Tuning a minibinder against RecX

The target is the regulatory protein RecX from an unclassified Microbulbifer, possibly just one domain of it. The site is a largely helical surface, where a strip of alanines and leucines lies beside a cluster of arginines and a lysine.

Target sequence: MPYSKQGISANFPQALLGAALALLARREYSRLELRRKLTGRFPDADFGALFEYLQRHNYQSDRRFAQVFVRSRVQRGQGPLRISRELQQRGIAGDLASGALTQAEVDWFAFAQEQLQRKYSVPIGAMPPDQRAKEYARRQRYLAYRGFPAEVIHWVLGDQ

The 63-residue starting binder: MREEFRRRFARARTEEELFRIGRDLFAALFREEGYDPDADPPLPPDSLAEELFTLIEEFRRRL

Structure prediction before any mutation:
């Protein structure tokens, strides 16, 4: 660690460490997000050393970021495909992203049904037969936009 | 305000406690309410950032 008593390099200044800590005090950041935020003011910084320091002291964790992020997006009514894409945009992919989704313990079938019922008050089966296919497609697009997989969408709309 | 936070730092027994106290200090400085996972706050001035880092390191070395 280049933060020794006398060994802090010009590329690992105290201002960089303090700025990173100030950001992390406000919310969790992914490694990628934090680097992007700091690069403008500290373009020559040793970000490798920064993240070694932050992770050694548990100040920054992609795992924690992903967990908090998933919880926030579920509260917004998003499905797992959209959450996964948004995690990937922030540098969280693979087992870490899938692990965070699993740990949220969401029944995506029940959750999709809840989102559908909040958006549409009239069941499709209560509509005239000649309107049902169009409404099915409309609701299918709505749930797809929110990020629910086709398997989940078809199941939920089959109950309409 | 700073003197209250210095007393809290002095009582901290773990690195996690030090970081949490730092979180509370930054929240007080920015007057934030509630957690926002999409917050995009400005970076602090370099002098404030250095002061806060020095404060946290001072008390961490006493652990």
């Amino acid at each position: 660690m280049p933060y020794s008593k006398q060994g802090i390099s010009a590329n690992f200044p105290q201002a960089l460490l303090g700025a990173a800590l100030a950001l992390l005090a406000r919310r969790e950041y992914s490694r990628l997000e934090l680097r992007r935020k700091l690069t403008g003011r500290f373009p020559d910084a040793d970000f490798g050393a920064l993240f070694e320091y932050l992770q050694r002291h548990n100040y920054q964790s992609d795992r924690r970021f992903a967990q908090v992020f998933v919880r926030s997006r579920v509260q917004r009514g998003q499905g797992p495909l959209r959450i996964s894409r948004e995690l990937q945009q922030r540098g969280i992919a693979g087992d870490l992203a899938s692990g965070a989704l699993t740990q949220a313990e969401v029944d995506w079938f029940a959750f999709a049904q809840e989102q559908l019922q909040r958006k549409y008050s009239v069941p499709i089966g209560a509509m005239p037969p000649d309107q049902r296919a169009k409404e099915y497609a409309r609701r299918q697009r709505y749930l797809a936009y929110r990020g629910f997989p086709a398997e989940v969408i078809h199941w939920v709309l089959g109950d309409q | 305000m700073r003197e209250e936070f210095r007393r809290r730092f002095a009582r901290a027994r773990t690195e996690e406690e030090l970081f949490r106290i730092g979180r509370d200090l930054f929240a007080a400085l920015f007057r934030e309410e509630g957690y926002d996972p999409d917050a995009d706050p400005p970076l602090p001035p370099d002098s404030l950032a250095e002061e806060l880092f020095t404060l946290i390191e001072e008390f961490r070395r006493r652990l």

The binder meets RecX with its second helix, its third helix and the long loop between them. Every structure and outcome here is a computed prediction, not a laboratory measurement. Each mutant is built from and compared with the running best, initially the starting binder. Mutations are always in the binder, and their contact partners belong to RecX.

Problem: Phe26 in helix 2 rests on RecX Leu21, Ala22 and Ala25, while Pro45 grazes Arg41 and Ile56 grazes Leu21 and Tyr59. What does Phe26Gln/Pro45Gln/Ile56Val do?

Solution: It scores below the start and has no reliable pose. A polar glutamine may suit that greasy patch poorly, though any of the three mutations could be responsible.

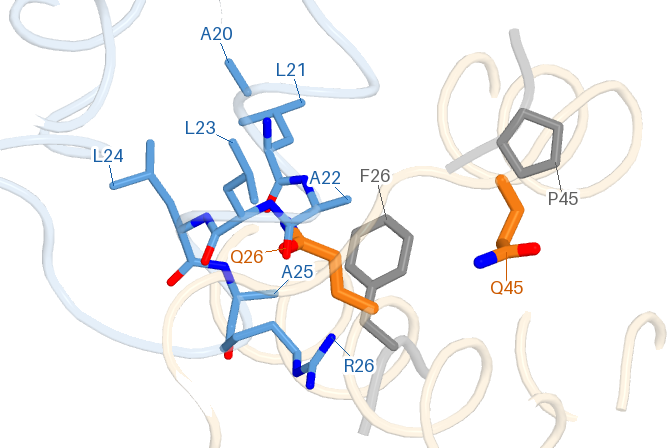
Phe26Gln/Pro45Gln laid onto the starting pose near RecX Leu21, Ala22 and Ala25, with old side chains gray, new ones orange and target residues blue. The close-ups each come from a single predicted structure, whose polar contacts are dashed; the discussion ignores those that don't recur across predictions.

Problem: Phe19 in helix 2 covers RecX Leu21, Leu24 and Tyr59, loop residue Leu43 nestles among Leu23, Lys37, Leu38 and Arg41, and Thr54 skims Gln14. How does Phe19Leu/Leu43Asp/Thr54Ser fare?

Solution: This is a predicted loss, with placement uncertain. Shrinking one hydrophobic contact and putting a charge in another could both hurt.

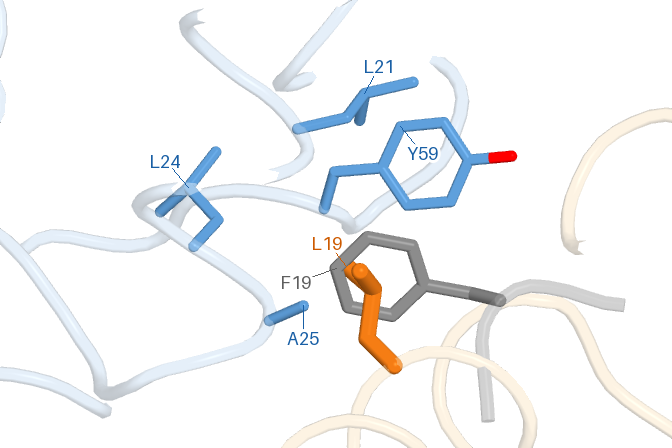
Phe19Leu beside RecX Leu21, Leu24, Ala25 and Tyr59.

Problem: Arg23 in helix 2 leans on RecX Ala25. Does Arg23Lys matter?

Solution: The score is essentially unchanged, so the start stays. Lysine also reaches Ala25, suggesting that either long, positive side chain serves.

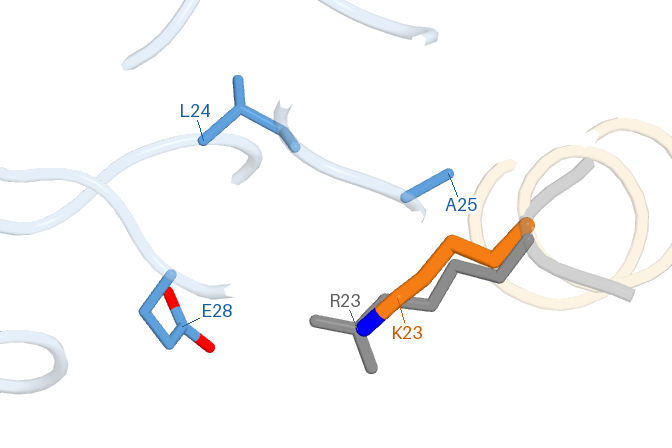
Arg23Lys near RecX Leu24, Ala25 and Glu28.

Problem: Loop residue Asp40 forms a salt bridge with RecX Lys37, and Arg60 in helix 3 lies against His57. What about Asp40Glu/Arg60Lys?

Solution: Predicted affinity is lower. Both charges are conserved, and without a dependable pose the cause is unclear.

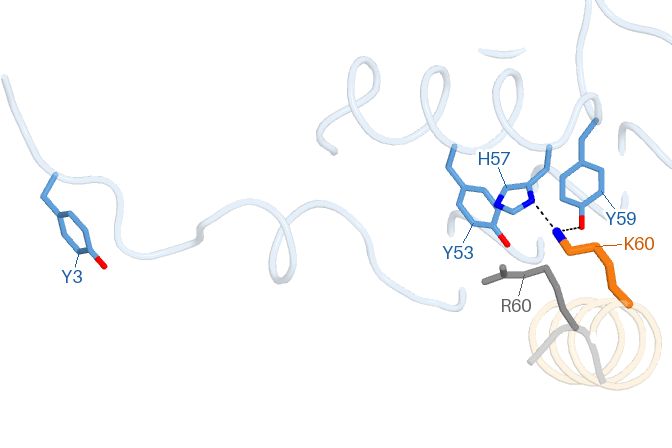
Arg60Lys near RecX Tyr53, His57 and Tyr59.

Problem: The backbone of Ala39 hydrogen-bonds to RecX Arg27, while Asp46 in helix 3 touches Ala15 and pairs with Arg41. What follows from Ala39Val/Asp46Trp?

Solution: The mutant is expected to be a weaker binder, and its position is unresolved. Tryptophan cannot form the salt bridge and may crowd the site.

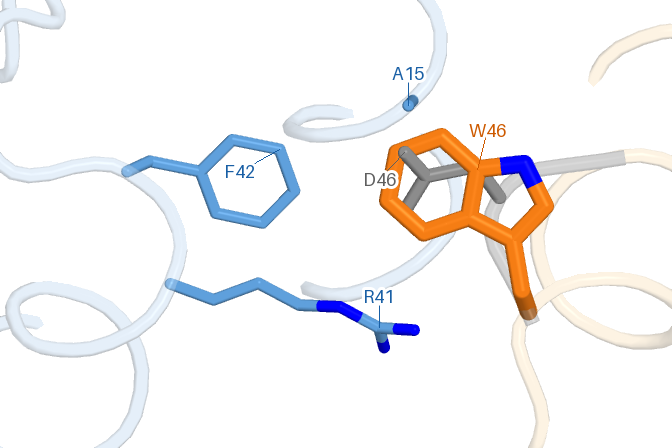
Asp46Trp beside RecX Ala15, Arg41 and Phe42.

Problem: Loop residue Tyr35 contacts RecX Arg27 and Val68 and hydrogen-bonds to the Glu28 backbone, while Leu43 sits between Leu23 and Arg41. How does Tyr35Glu/Leu43Trp compare?

Solution: It is inferior by the score, with no trustworthy pose. Losing the tyrosine ring or overfilling the leucine's niche might explain this.

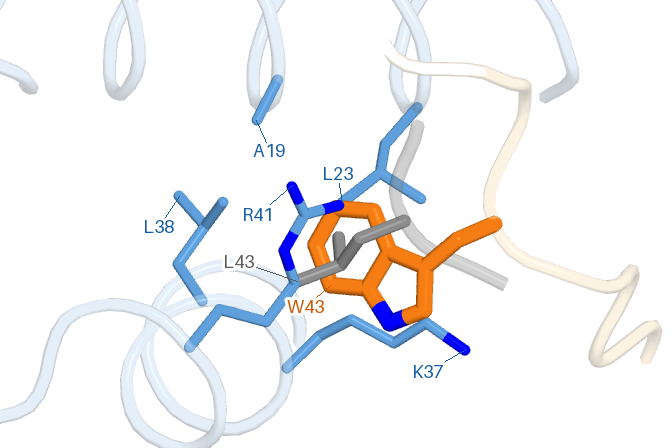
Leu43Trp among RecX Leu23, Lys37, Leu38 and Arg41.

Problem: Glu15 hydrogen-bonds to RecX His57, Leu43 occupies its niche by Leu23, and Ala49 in helix 3 faces Ala15 and Gly18. What does Glu15Lys/Leu43Gly/Ala49Met bring?

Solution: It brings a predicted loss and an uncertain pose. Glycine would leave the niche empty, and methionine may be too big where the helices approach closely.

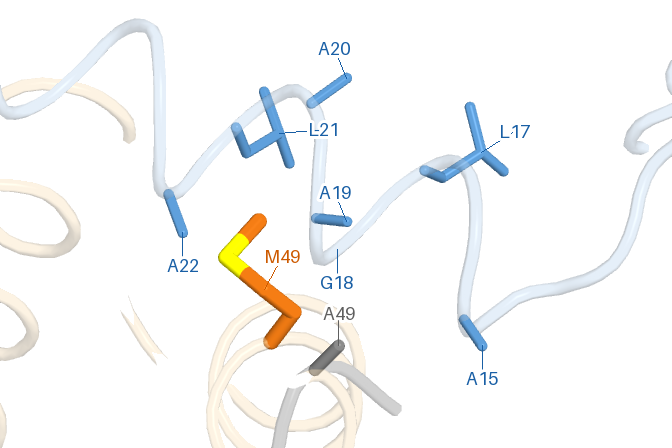
Ala49Met laid onto the starting pose near RecX Ala15, Gly18 and Ala19.

Problem: Phe19 covers RecX Leu21, Leu24 and Tyr59, while Asp40 pairs with Lys37 and Asp46 with Arg41. What happens with Phe19Trp/Asp40Glu/Asp46Glu?

Solution: It scores above the start and becomes the running best. Trp19 keeps the old contacts and adds RecX Ala25. Glu40 bridges both Arg27 and Lys37 and hydrogen-bonds to Tyr29, while Glu46 gives up the Arg41 salt bridge. A broader ring and a longer acid plausibly help, but neither is tested alone.

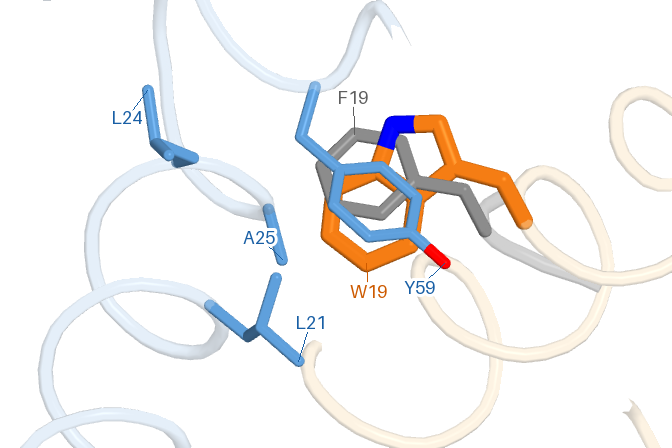
Phe19Trp against RecX Leu21, Leu24, Ala25 and Tyr59.

Problem: Phe26 now rests on RecX Ala22 and Ala25, Ile56 brushes Leu21 and Tyr59, and Glu57 in helix 3 hydrogen-bonds to Tyr3 and Tyr53. Where does Phe26Tyr/Ile56Phe/Glu57Met land?

Solution: It lands far below the running best in score, without a settled pose. The three mutations cannot be separated here.

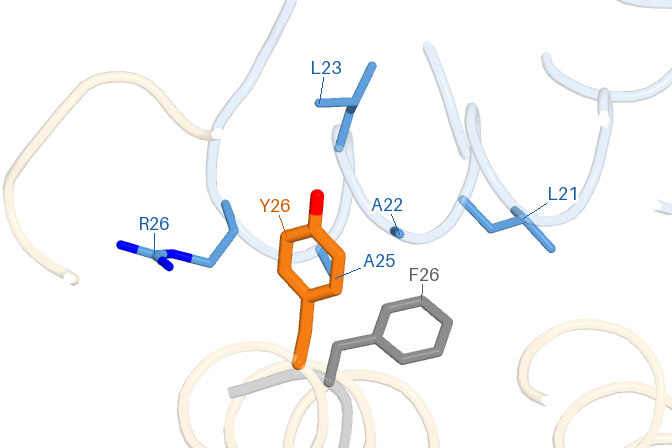
Phe26Tyr near RecX Ala22, Ala25 and Arg26.

Problem: What does Glu57Met do alone, replacing the partner of RecX Tyr3 and Tyr53?

Solution: Predicted affinity is much lower, and the pose is unreliable. Methionine is a poor acceptor for tyrosine hydroxyls, which probably matters. This mutation could account for the previous result by itself.

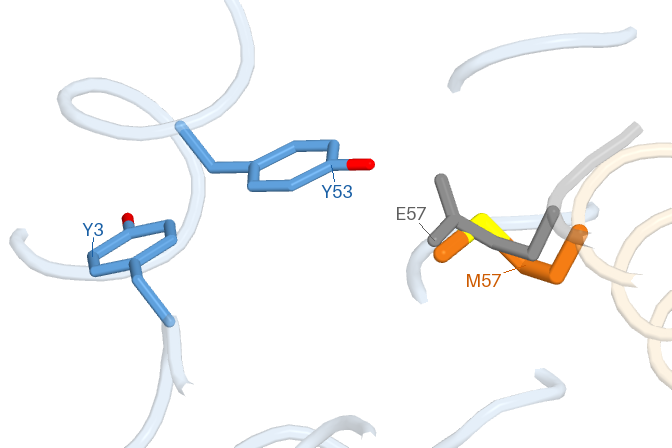
Glu57Met beside RecX Tyr3 and Tyr53.

Problem: The Ala39 backbone now hydrogen-bonds to RecX Arg26, and Glu57 holds the two tyrosines. How does Ala39Arg/Glu57Met do?

Solution: It is inferior to the running best by the score, though less sharply than Glu57Met alone. With no firm pose, the difference goes unexplained.

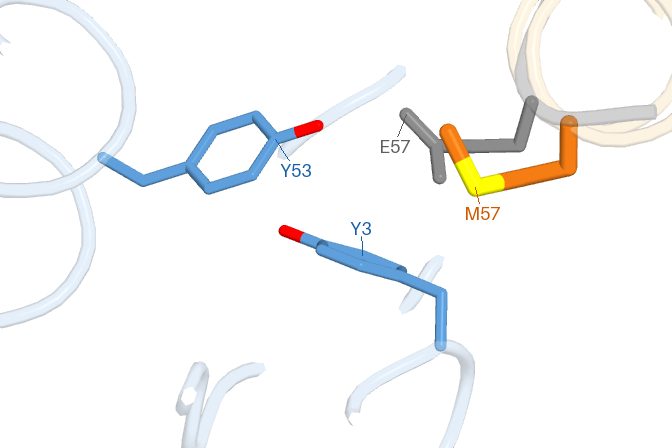
Glu57Met in the double mutant, with RecX Tyr3 and Tyr53.

Problem: Phe30 touches RecX Arg26, Phe53 in helix 3 sits among Tyr3, Gln14, Leu17 and Tyr53, and Arg61 is near the like-charged Lys5. What comes of Phe30Ile/Phe53Trp/Arg61Gln?

Solution: The result is a large predicted loss with doubtful placement. Any relief of charge repulsion seems outweighed, perhaps because tryptophan overfills the space around position 53.

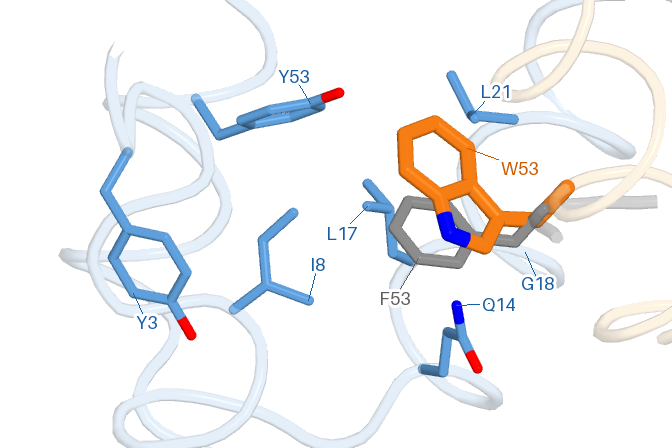
Phe53Trp among RecX Tyr3, Gln14, Leu17 and Tyr53.

Problem: Leu43 contacts RecX Leu23 and Arg41, and Arg60 contacts His57. What is the effect of Leu43Ile/Arg60Phe?

Solution: Predicted affinity is lower. Ile43 touches RecX Lys37, Leu38 and Arg41 but leaves Leu23, and Phe60 adds Tyr59. The binder's Glu15 also loses its hydrogen bond to His57. The lost contacts may matter more than the new ones.

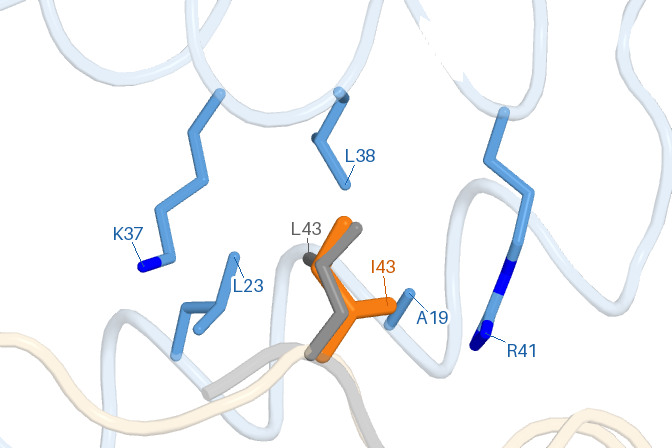
Leu43Ile among RecX Leu23, Lys37, Leu38 and Arg41.

Problem: Phe30 touches RecX Arg26, loop residue Pro44 lies on Ala19 and Ala22 with its backbone bonded to Arg41, and Glu46 meets Ala15. How does Phe30Leu/Pro44Ser/Glu46Asp perform?

Solution: It scores below the running best and cannot be placed reliably. Removing the proline may loosen the loop, although it is not the only suspect.

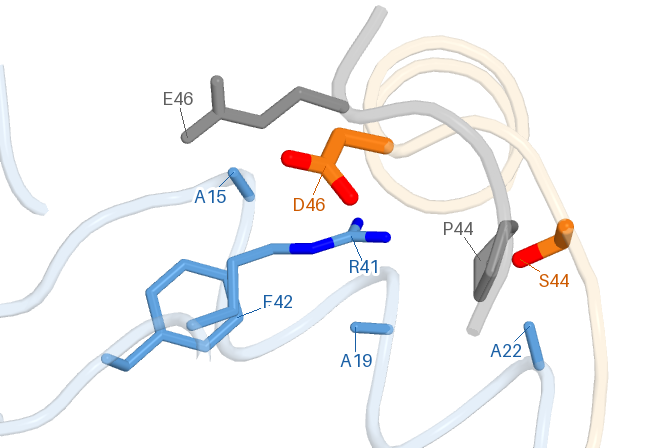
Glu46Asp/Pro44Ser laid onto the running best's pose near RecX Ala15, Ala19, Ala22 and Arg41.

Problem: Trp19 spans RecX Leu21, Leu24, Ala25 and Tyr59, Phe30 meets Arg26, and Pro44 covers Ala19 and Ala22. What about Trp19Phe/Phe30Leu/Pro44Leu?

Solution: This is expected to be a much weaker binder, with no clear pose. Two smaller hydrophobic side chains and a more flexible loop may all contribute.

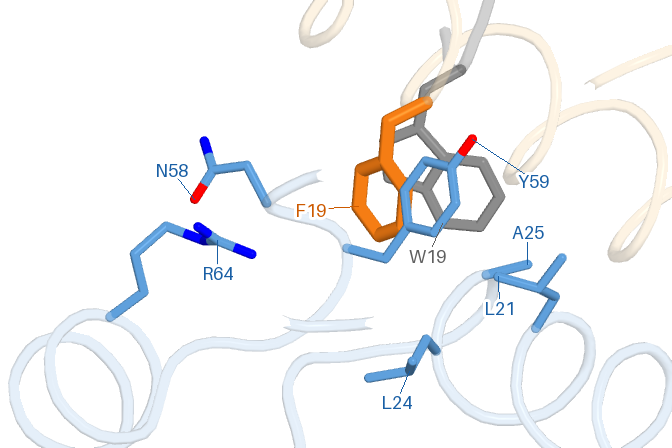
Trp19Phe near RecX Leu21, Leu24, Ala25 and Tyr59.

Problem: Trp19, Arg23 and Phe26 all touch RecX Ala25 from helix 2. What does Trp19Phe/Arg23Met/Phe26Trp change?

Solution: Predicted affinity is far lower, and the pose is uncertain. Moving the larger ring from position 19 to 26 may fit this surface badly.

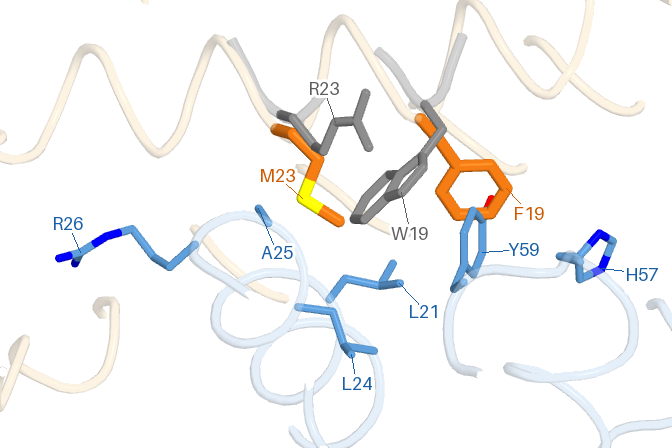
Trp19Phe/Arg23Met laid onto the running best's pose near RecX Leu21, Leu24, Ala25 and Tyr59.

Problem: Gly22 in helix 2 makes no steady target contact, and Arg23 leans on RecX Ala25. How does Gly22Tyr/Arg23Lys turn out?

Solution: It is a predicted gain and the new running best. Tyr22 settles on RecX Leu21 and Ala25, and Lys23 keeps the Ala25 contact. In the loop, Glu32 regains a salt bridge to RecX Arg26 while some hydrogen bonds disappear. Since Arg23Lys was neutral earlier, the likelier cause is tyrosine filling unused space.

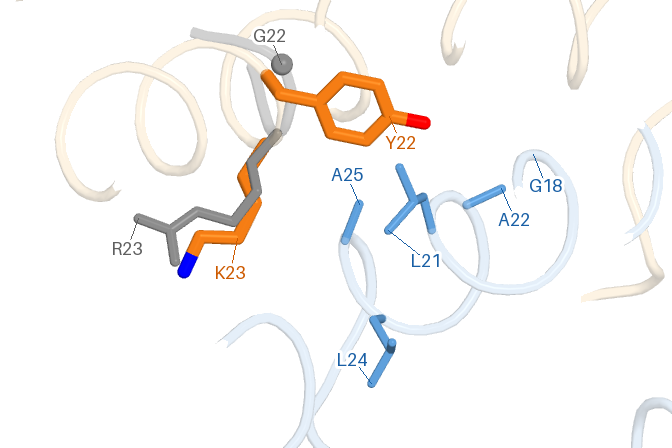
Gly22Tyr/Arg23Lys beside RecX Leu21, Ala22 and Ala25.

Problem: Loop residue Asp38 pairs with RecX Arg73 and Arg76, Pro41 touches Arg26 and bonds through its backbone to Lys37, and Glu57 hydrogen-bonds to Tyr53. What results from Asp38Leu/Pro41Tyr/Glu57Leu?

Solution: The mutant is far inferior by the score. Leu38 meets RecX Phe69 and Arg73, Tyr41 adds Arg27, and Leu57 touches Tyr3. However, the Asp38 salt bridges, the Glu57 hydrogen bond and the Glu40 bridge to Arg27 all vanish. Greasy contacts appear to be poor substitutes here.

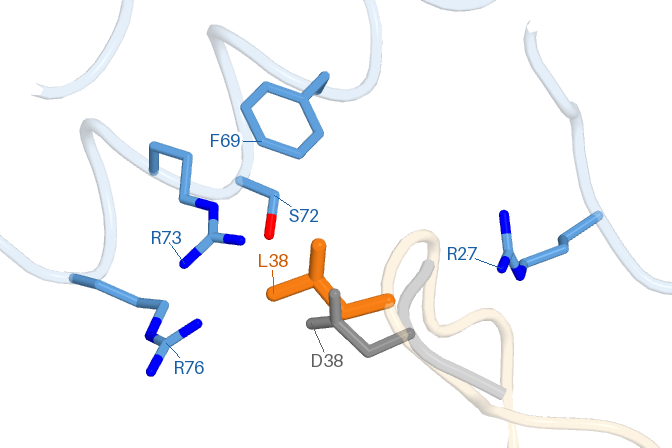
Asp38Leu near RecX Phe69, Arg73 and Arg76.

Problem: Phe26 rests on RecX Ala22 and Ala25. What does Phe26Tyr do alone?

Solution: It is expected to be a stronger binder and is carried forward. Tyr26 keeps both alanines and also reaches RecX Arg26, so its slightly longer ring system probably suits the border between greasy and charged surface. Its earlier appearance in a losing mutant was likely masked by Glu57Met.

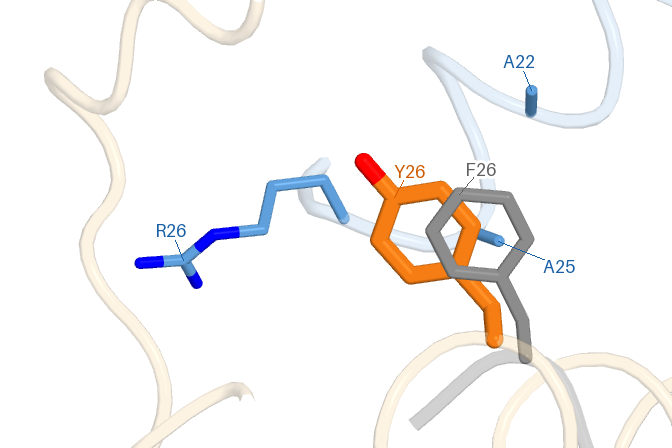
Phe26Tyr against RecX Ala22, Ala25 and Arg26.

That mutant is the overall best. It carries Phe19Trp/Gly22Tyr/Arg23Lys/Phe26Tyr/Asp40Glu/Asp46Glu, scores far above the start and has a confidently predicted interface.

Final sequence: MREEFRRRFARARTEEELWRIYKDLYAALFREEGYDPDAEPPLPPESLAEELFTLIEEFRRRL

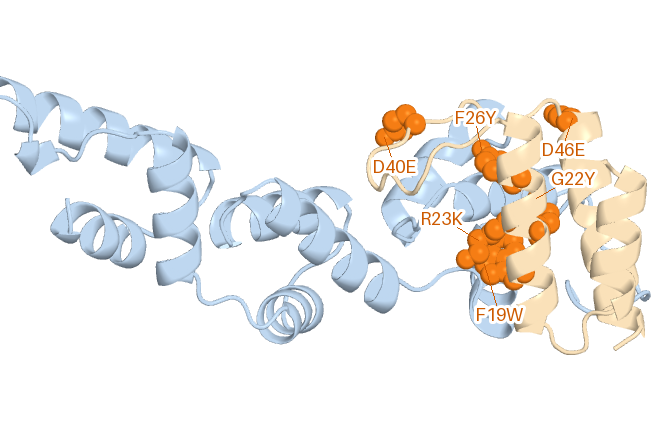
The final complex, with RecX pale blue, the binder pale orange and side chains that differ from the start as orange spheres.

The predictions favor aromatic cover from helix 2 over RecX Leu21, Ala22, Leu24 and Ala25: tryptophan at binder position 19 and tyrosine at 22 and 26. Position 23 accepts lysine or arginine.

In the loop, they favor acids facing the target's basic residues, with Glu32 at Arg26, Asp38 at Arg73 and Arg76, and Glu40 at Arg27 and Lys37. The binder's Tyr35, Pro41, Leu43 and Pro44 look worth keeping, though they were only changed in combinations. Helix 3 does best with a small Ala49, Phe53 against RecX Leu17, and Glu57 bonded to RecX Tyr53.

The clearest thing to avoid is a hydrophobic replacement for Glu57. More tentatively, the predictions disfavor smaller side chains at 19, substitutes for Leu43, and trading the loop's salt bridges for greasy contacts.